Student: A phenylalanine sits on a helix in the middle of this site, between polar loops and a pair of isoleucines. The target is a small peptidoglycan-associated lipoprotein from Bacillota: MIAFVLVTGCDTFSASTINIISFQPKDYDVIFYTHQNNNPLENLYFDAIIEIKADYPSEFSEVKTREVAIDEVEDEVDPKYPTLIIRKDDKMIERITGQASKQEIINKLKNLL

The starting design is a 72-residue minibinder: SIIREVVKEVKEKFKLDDPEERRKIYIIVLYLIMIKYNGAEDKKDEVMEIINSLPPENKEKMLRIRERVLNN

Predicted starting complex, target first:
Amino acid sequence: MIAFVLVTGCDTFSASTINIISFQPKDYDVIFYTHQNNNPLENLYFDAIIEIKADYPSEFSEVKTREVAIDEVEDEVDPKYPTLIIRKDDKMIERITGQASKQEIINKLKNLL
Amino acid sequence: SIIREVVKEVKEKFKLDDPEERRKIYIIVLYLIMIKYNGAEDKKDEVMEIINSLPPENKEKMLRIRERVLNN
Repeated sequence: MIAFVLVTGCDTFSASTINIISFQPKDYDVIFYTHQNNNPLENLYFDAIIEIKADYPSEFSEVKTREVAIDEVEDEVDPKYPTLIIRKDDKMIERITGQASKQEIINKLKNLL
Repeated sequence: SIIREVVKEVKEKFKLDDPEERRKIYIIVLYLIMIKYNGAEDKKDEVMEIINSLPPENKEKMLRIRERVLNN
């Protein structure tokens, strides 16, 4: 066992990034936050997003992705769990985080149409 | 539709053990839908960058999927 005088937590927090996938059906903003960790819950969210876009490709048009440091996120994003937020006129009208069924997510997205 | 066939193929035939690779594959599919149905021509180069970053087996599969989606 070697001394683990850690360089720093600095490199650790720089690895704490979050991916943002956003799209704007009609006049809503849908923002999906997912971590670069291996959290299997995010798969349900991805499945739902892909299925709704496949079924309504014109209605769920622009998709943007970016990577940001988790400390830069203004919304109530859980640092461990995927979070999907729906806004209208800069007001949060829906927030799904952590455990959710694929169909629940799809239904909430279809309600925006 | 061609997109539903692609989604089924991704779920059934891709090895999605690596979460980063899986996210890339999902993003590619989303962008292909945008290119095909929303005229997002500006995403074509970005899709190719993401595809080229995949391991060889998945890269070849995604290149075939891209051709099917864009040429259909």

How do they meet?

Tutor: Every structure and change in binding here is predicted, not measured. The binder's second helix lays Y26 against that phenylalanine, F46, and V29 and L30 against target I50. Its first helix reaches target I50, E51 and A54.

Student: Which way does binding move with N38Q in the binder?

Tutor: Downward, by prediction. At the end of the second helix, binder N38 hydrogen-bonds to target K53 and the P57 backbone. Glutamine bonds to the target's V63 backbone instead, and the pose shifts, taking binder L30 off target I49 and K53. The extra length probably fits poorly here.

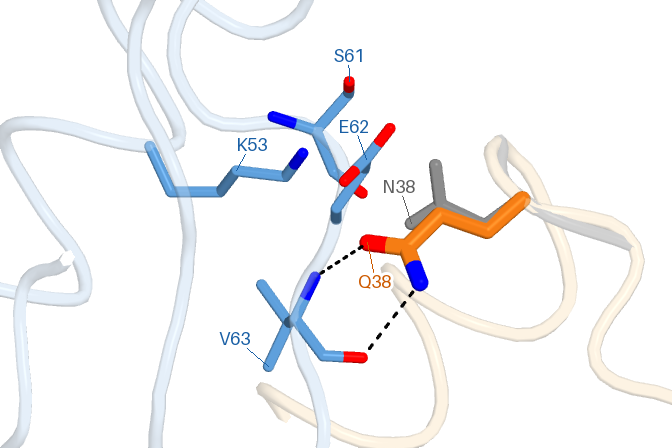
Binder N38Q near target K53, S61, E62 and V63, with the old side chain overlaid in gray, the new one in orange and target residues in blue. Only one of the repeated predictions is pictured each time, with dashes for its possible hydrogen bonds; the text goes by what most predictions agree on, which may be fewer bonds.

Student: Would you expect Y26M, I33M and N38S to loosen the hold?

Tutor: Yes, greatly, in the prediction. No reliable pose emerges. The candidate gives up binder Y26's ring against target F46 and I50 and its hydrogen bond to D47, but any of the substitutions could contribute.

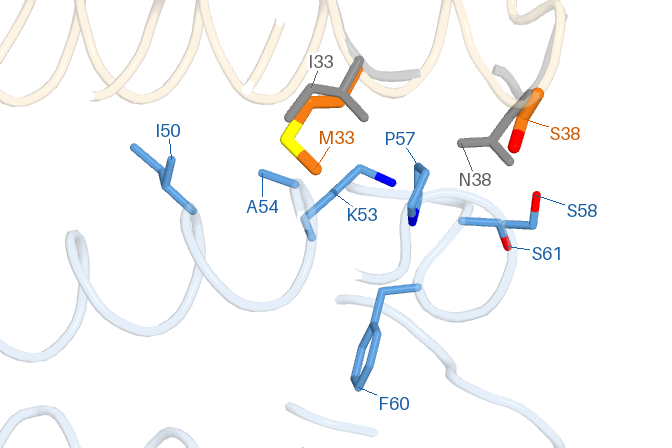
N38S and I33M, overlaid on the earlier pose near target K53, A54, P57 and S61.

Student: Is N38H enhancing, neutral or detrimental?

Tutor: Strongly detrimental to predicted affinity. The binder cannot be placed with confidence. Perhaps a rigid imidazole cannot reproduce the small amide's hydrogen bonds.

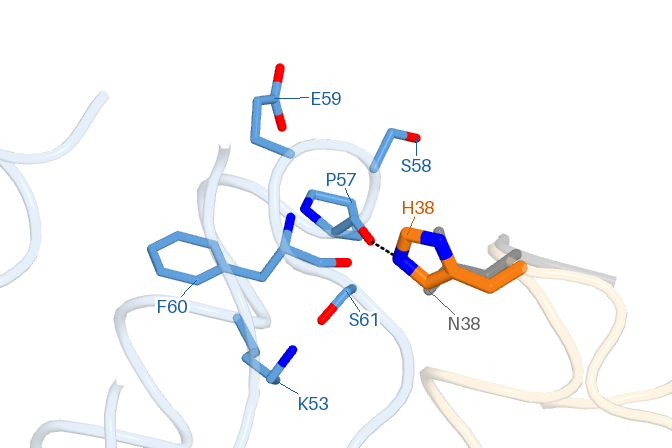
N38H beside target K53, P57 and S61.

Student: R23Y: good idea or bad idea for binding?

Tutor: Good idea; predicted affinity rises sharply. In the second helix, arginine forms a salt bridge with target E42, bonds to the H35 backbone and touches Q36 and F46. Tyrosine keeps F46 and reaches target N19 and T34, while binder P19 and R22 gain contacts with the target's Q36–N37 loop. A broad ring seems to suit this patch better than a flexible charge. This becomes the running best.

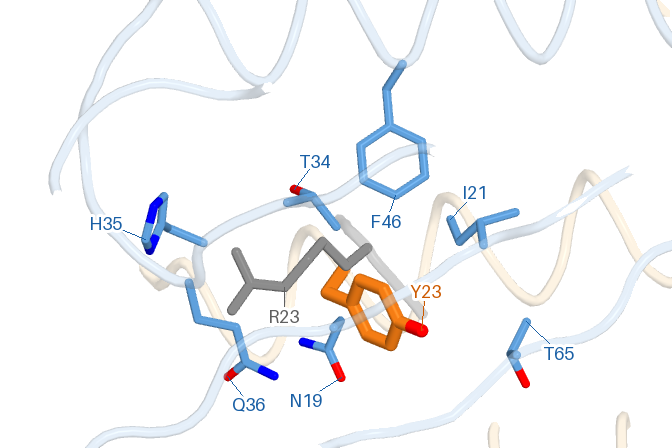
R23Y among target N19, T34, H35, Q36 and F46.

Student: Tell me if adding N38Y compromises binding.

Tutor: Yes, modelled binding suffers, so it is set aside. Tyrosine bonds to the target backbone at P57 and F60 but loses the bond to K53. Binder D42 also comes near target E62, and their like charges may repel.

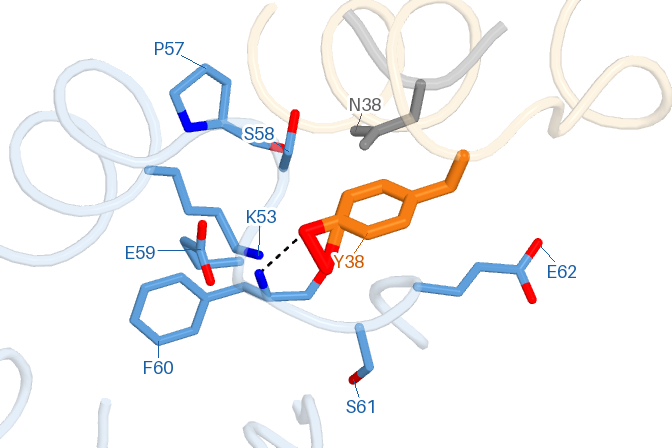
N38Y near target K53, P57, F60 and E62.

Student: How does a candidate with P19T, R22Y and I33A fare against the running best?

Tutor: It is predicted to fare far worse. Binder P19 touches target Q36, N37 and N38, whereas threonine keeps only N37. Binder Y22 gains target F46 but loses arginine's bond to the N37 backbone, and A33 lets go of target A54. Thinner contact at both ends of the helix may be responsible.

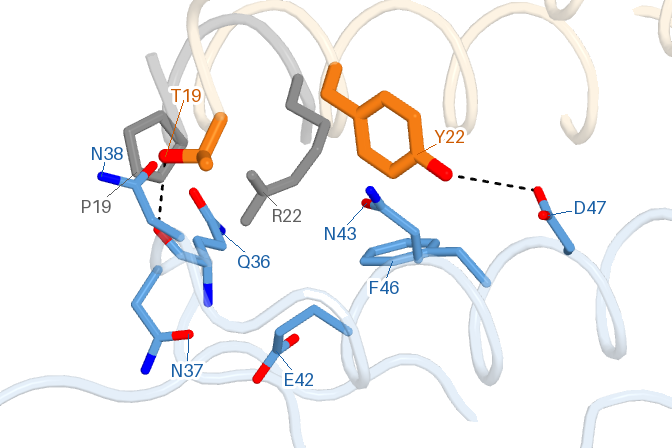
R22Y and P19T beside target Q36, N37, N43 and F46.

Student: In which direction do K11I, N38Y and A40L take binding?

Tutor: Upward: predicted binding improves, making this the running best. In the first helix, I11 trades lysine's salt bridge to target D47 for packing against D47 and I50, and binder R4 and V7 gain contact with target A54. Binder Y38 bonds to the target's S58 backbone, while loop residue L40 makes no lasting contact. Since N38Y alone does worse, its companions presumably offset or alter its effect.

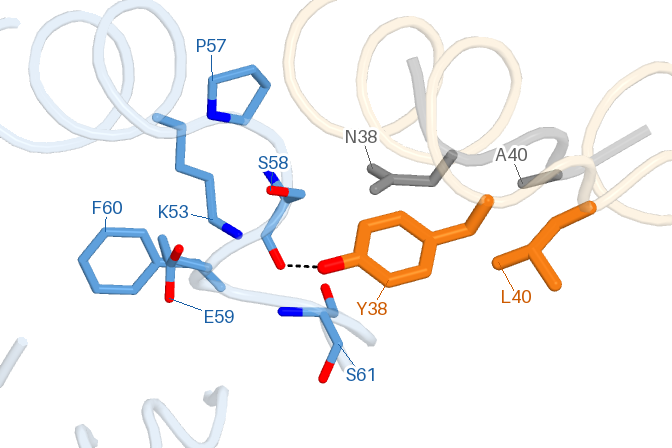
N38Y and A40L with target K53, P57, S58 and S61.

Student: Would V7T, P19E and I27V loosen the hold?

Tutor: Yes, the computed hold is far looser, with no dependable pose. In the running best, V7 rests against target I50, E51 and A54, P19 against the target's Q36–N38 loop, and I27 against target I21. More polar or smaller side chains may erode that packing.

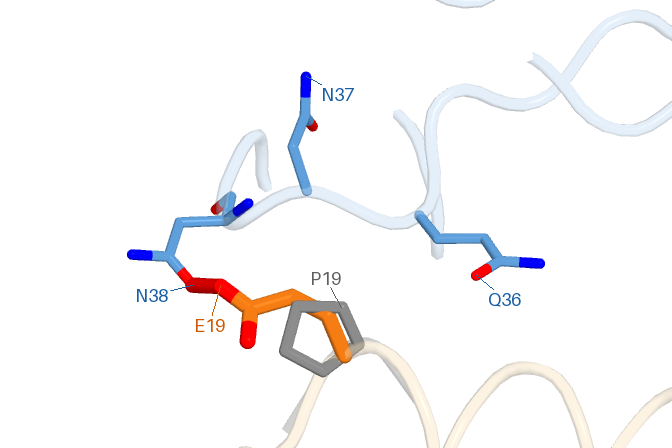
P19E beside target Q36, N37 and N38.

Student: How would you classify D17W, R22F and Y31D?

Tutor: Highly detrimental to modelled affinity, and the new contacts are uncertain. Phenylalanine cannot supply binder R22's hydrogen bonds to target N43 and the H35 and N37 backbones. That is a plausible cost, though the substitutions at binder D17 and Y31, which only graze the target, could matter too.

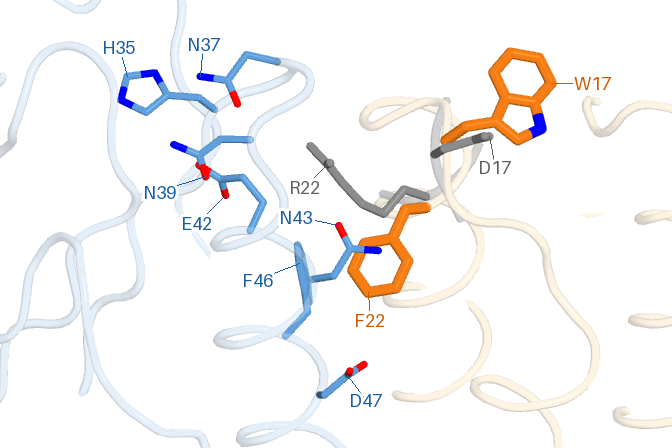
R22F and D17W, overlaid on the earlier pose near target H35, N37, E42 and N43.

Student: Are V7Y, I11H and Y23N a good idea?

Tutor: A bad one; predicted binding drops steeply, and no convincing pose remains. Asparagine is probably too small and polar to replace binder Y23 across target N19, I21, T34 and F46. The other substitutions may crowd the packing around target I50.

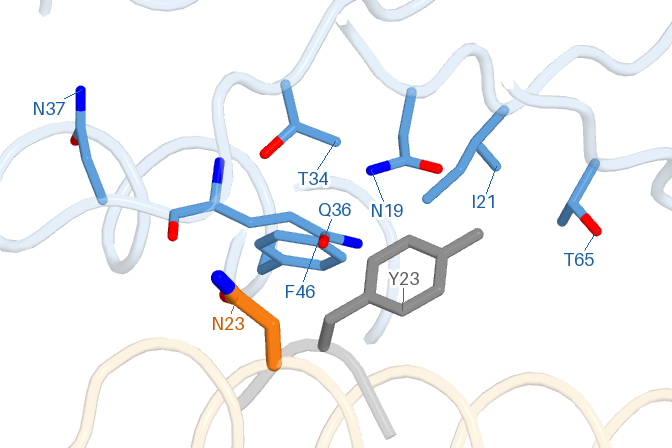
Y23N near target N19, I21, T34 and F46.

Student: Do I3A, R4L and I11M compromise binding?

Tutor: Yes, severely, by prediction. Binder A3 only brushes target A54, where isoleucine packs. L4 touches target E51 but forfeits arginine's salt bridge to D55, and M11 meets target N43 instead of D47 and I50. Together they appear to unseat the first helix.

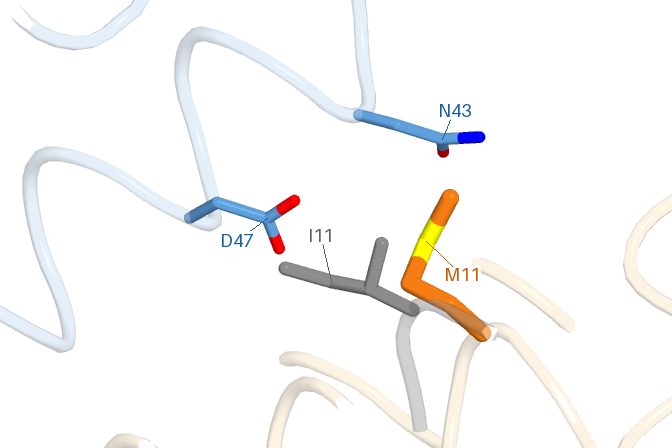
I11M near target N43 and D47, with the old binder overlaid on the new pose.

Student: How do R4K, Y23R and Y38L fare?

Tutor: Far worse in the prediction, without a trustworthy pose. Lysine keeps the charge facing target D55, but the ring against target F46 is gone, and leucine has no hydroxyl to offer the target's S58 backbone. This candidate cannot separate those effects.

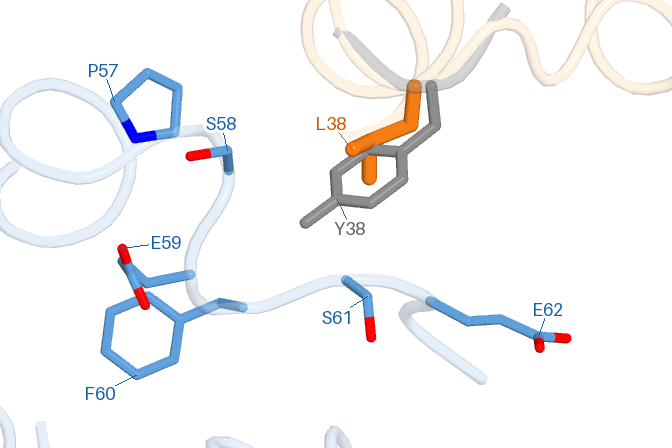
Y38L, overlaid on the earlier pose beside target P57, S58 and S61.

Student: Which way does binding go with I3T, P19E and E20G?

Tutor: Downward: computed binding deteriorates. Binder T3 only skims target A54, and E19 retains just a faint touch on target N38. Glycine loses a marginal contact with target Q36. Replacing proline and adding glycine may also make the start of the second helix too flexible.

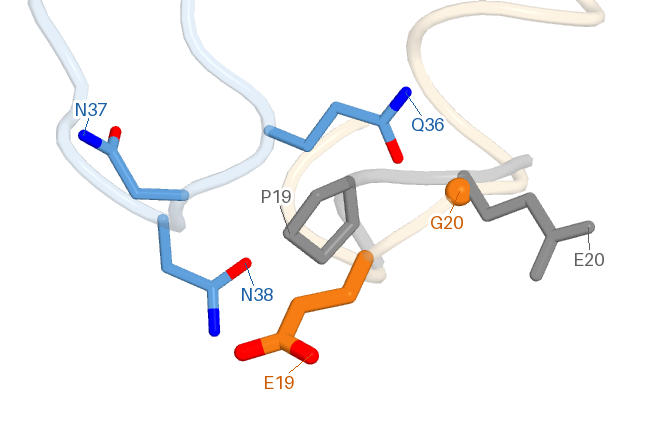
P19E and E20G near target Q36, N37 and N38.

Student: Would you expect Y23R alone to loosen the hold?

Tutor: Yes, the predicted hold loosens greatly, leaving no credible pose. This isolates the tyrosine and supports the inference that its packing on target N19, I21, T34 and F46 anchors the binder.

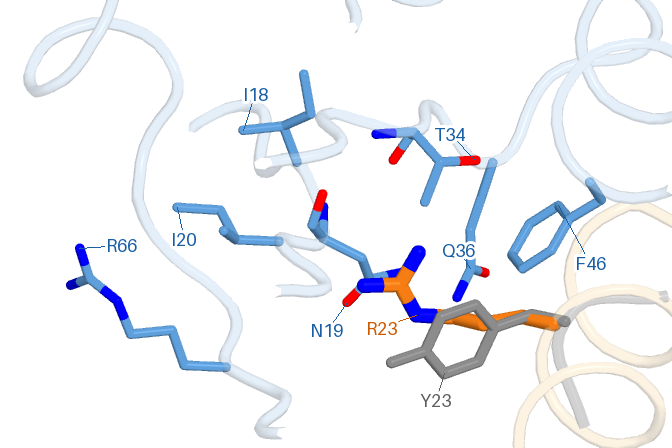
Y23R, overlaid on the earlier pose near target N19, T34 and F46.

Student: Are I25V, I33M and M34D enhancing, neutral or detrimental?

Tutor: Enhancing for predicted affinity, so this becomes the running best. All lie in the second helix. Binder I33 touches target K53 and P57, whereas flexible methionine reaches I50, K53 and A54. D34 stays against target E62 and exchanges packing on V63 for a hydrogen bond to its backbone. Position 25 has no steady contact either way, and binder L30 gains target I21 and V63. Closer packing and the new bond may outweigh putting an acid beside E62, but no single substitution can take the credit.

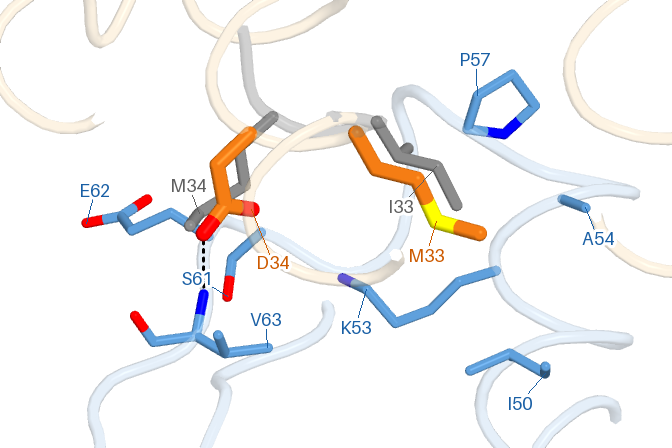
I33M and M34D among target I50, K53, A54, E62 and V63.

Student: L16K, E20Q and D34N: good idea or bad?

Tutor: Neither, really. Predicted binding holds steady, and the running best stays. Binder N34 keeps the bond to target V63, suggesting that this contact needs no charge, and Q20 still just grazes target Q36. Loop residue K16 adds a salt bridge to target D47, perhaps offset by packing lost at binder R22 and L30.

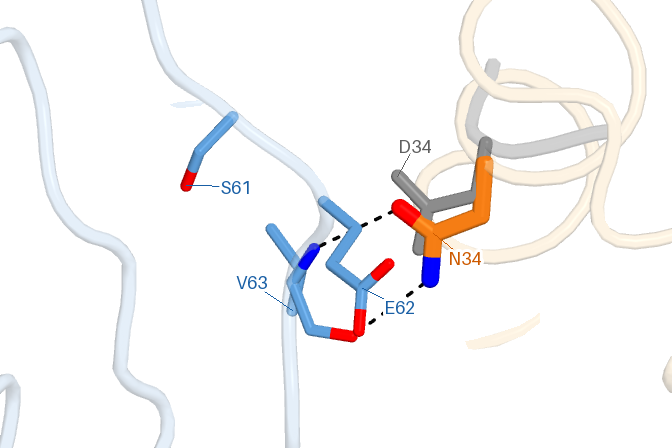
D34N beside target S61, E62 and V63.

Student: Tell me if K43I compromises binding.

Tutor: No, modelled binding is about the same, and the substitution is not kept. In the binder's third helix, K43 bonds to the target's V63 backbone, while isoleucine makes no stable contact. That bond appears dispensable.

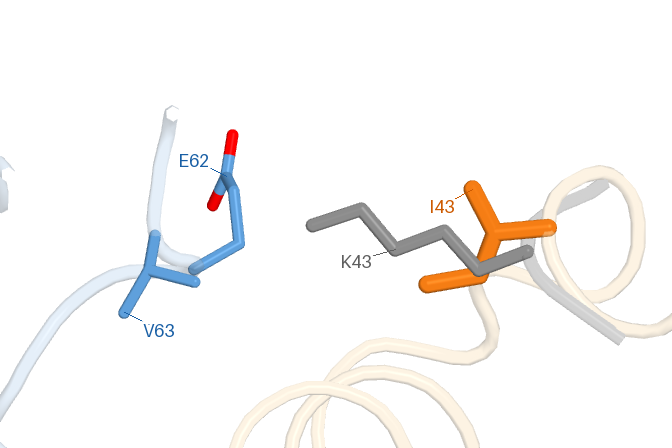
K43I near target E62 and V63.

Student: Which design is best overall?

Tutor: The one carrying K11I, R23Y, I25V, I33M, M34D, N38Y and A40L, which has a confidently modelled interface and is predicted to bind far better than the start: SIIREVVKEVIEKFKLDDPEERYKVYIIVLYLMDIKYYGLEDKKDEVMEIINSLPPENKEKMLRIRERVLNN

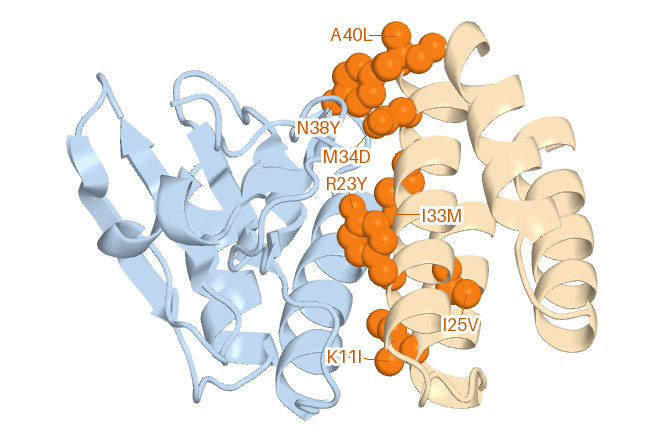
The final complex, with the target pale blue, the binder pale orange and side chains that differ from the start as orange spheres.

Student: So what does this target want from a binder?

Tutor: The predictions most clearly favor tyrosine at binder position 23, against target N19, T34 and F46. They also favor largely nonpolar cover over target I50 and A54, supplied by binder I3, V7, I11, Y26, V29, L30 and M33. Around that core, the favored design has P19 against the target's Q36–N38 loop, R22 bonding to target N37 and N43, R4 pairing with target D55, and a small polar side chain at position 34 meeting the target's V63 backbone. Support for these comes from contacts and grouped substitutions, so it is less certain.

The predictions disfavor arginine at binder position 23, along with combinations that replace P19 or R22 or thin the first helix's packing. Binder position 38 calls for care: glutamine, histidine and tyrosine each do worse than asparagine as lone substitutions, and tyrosine is carried forward only alongside K11I and A40L.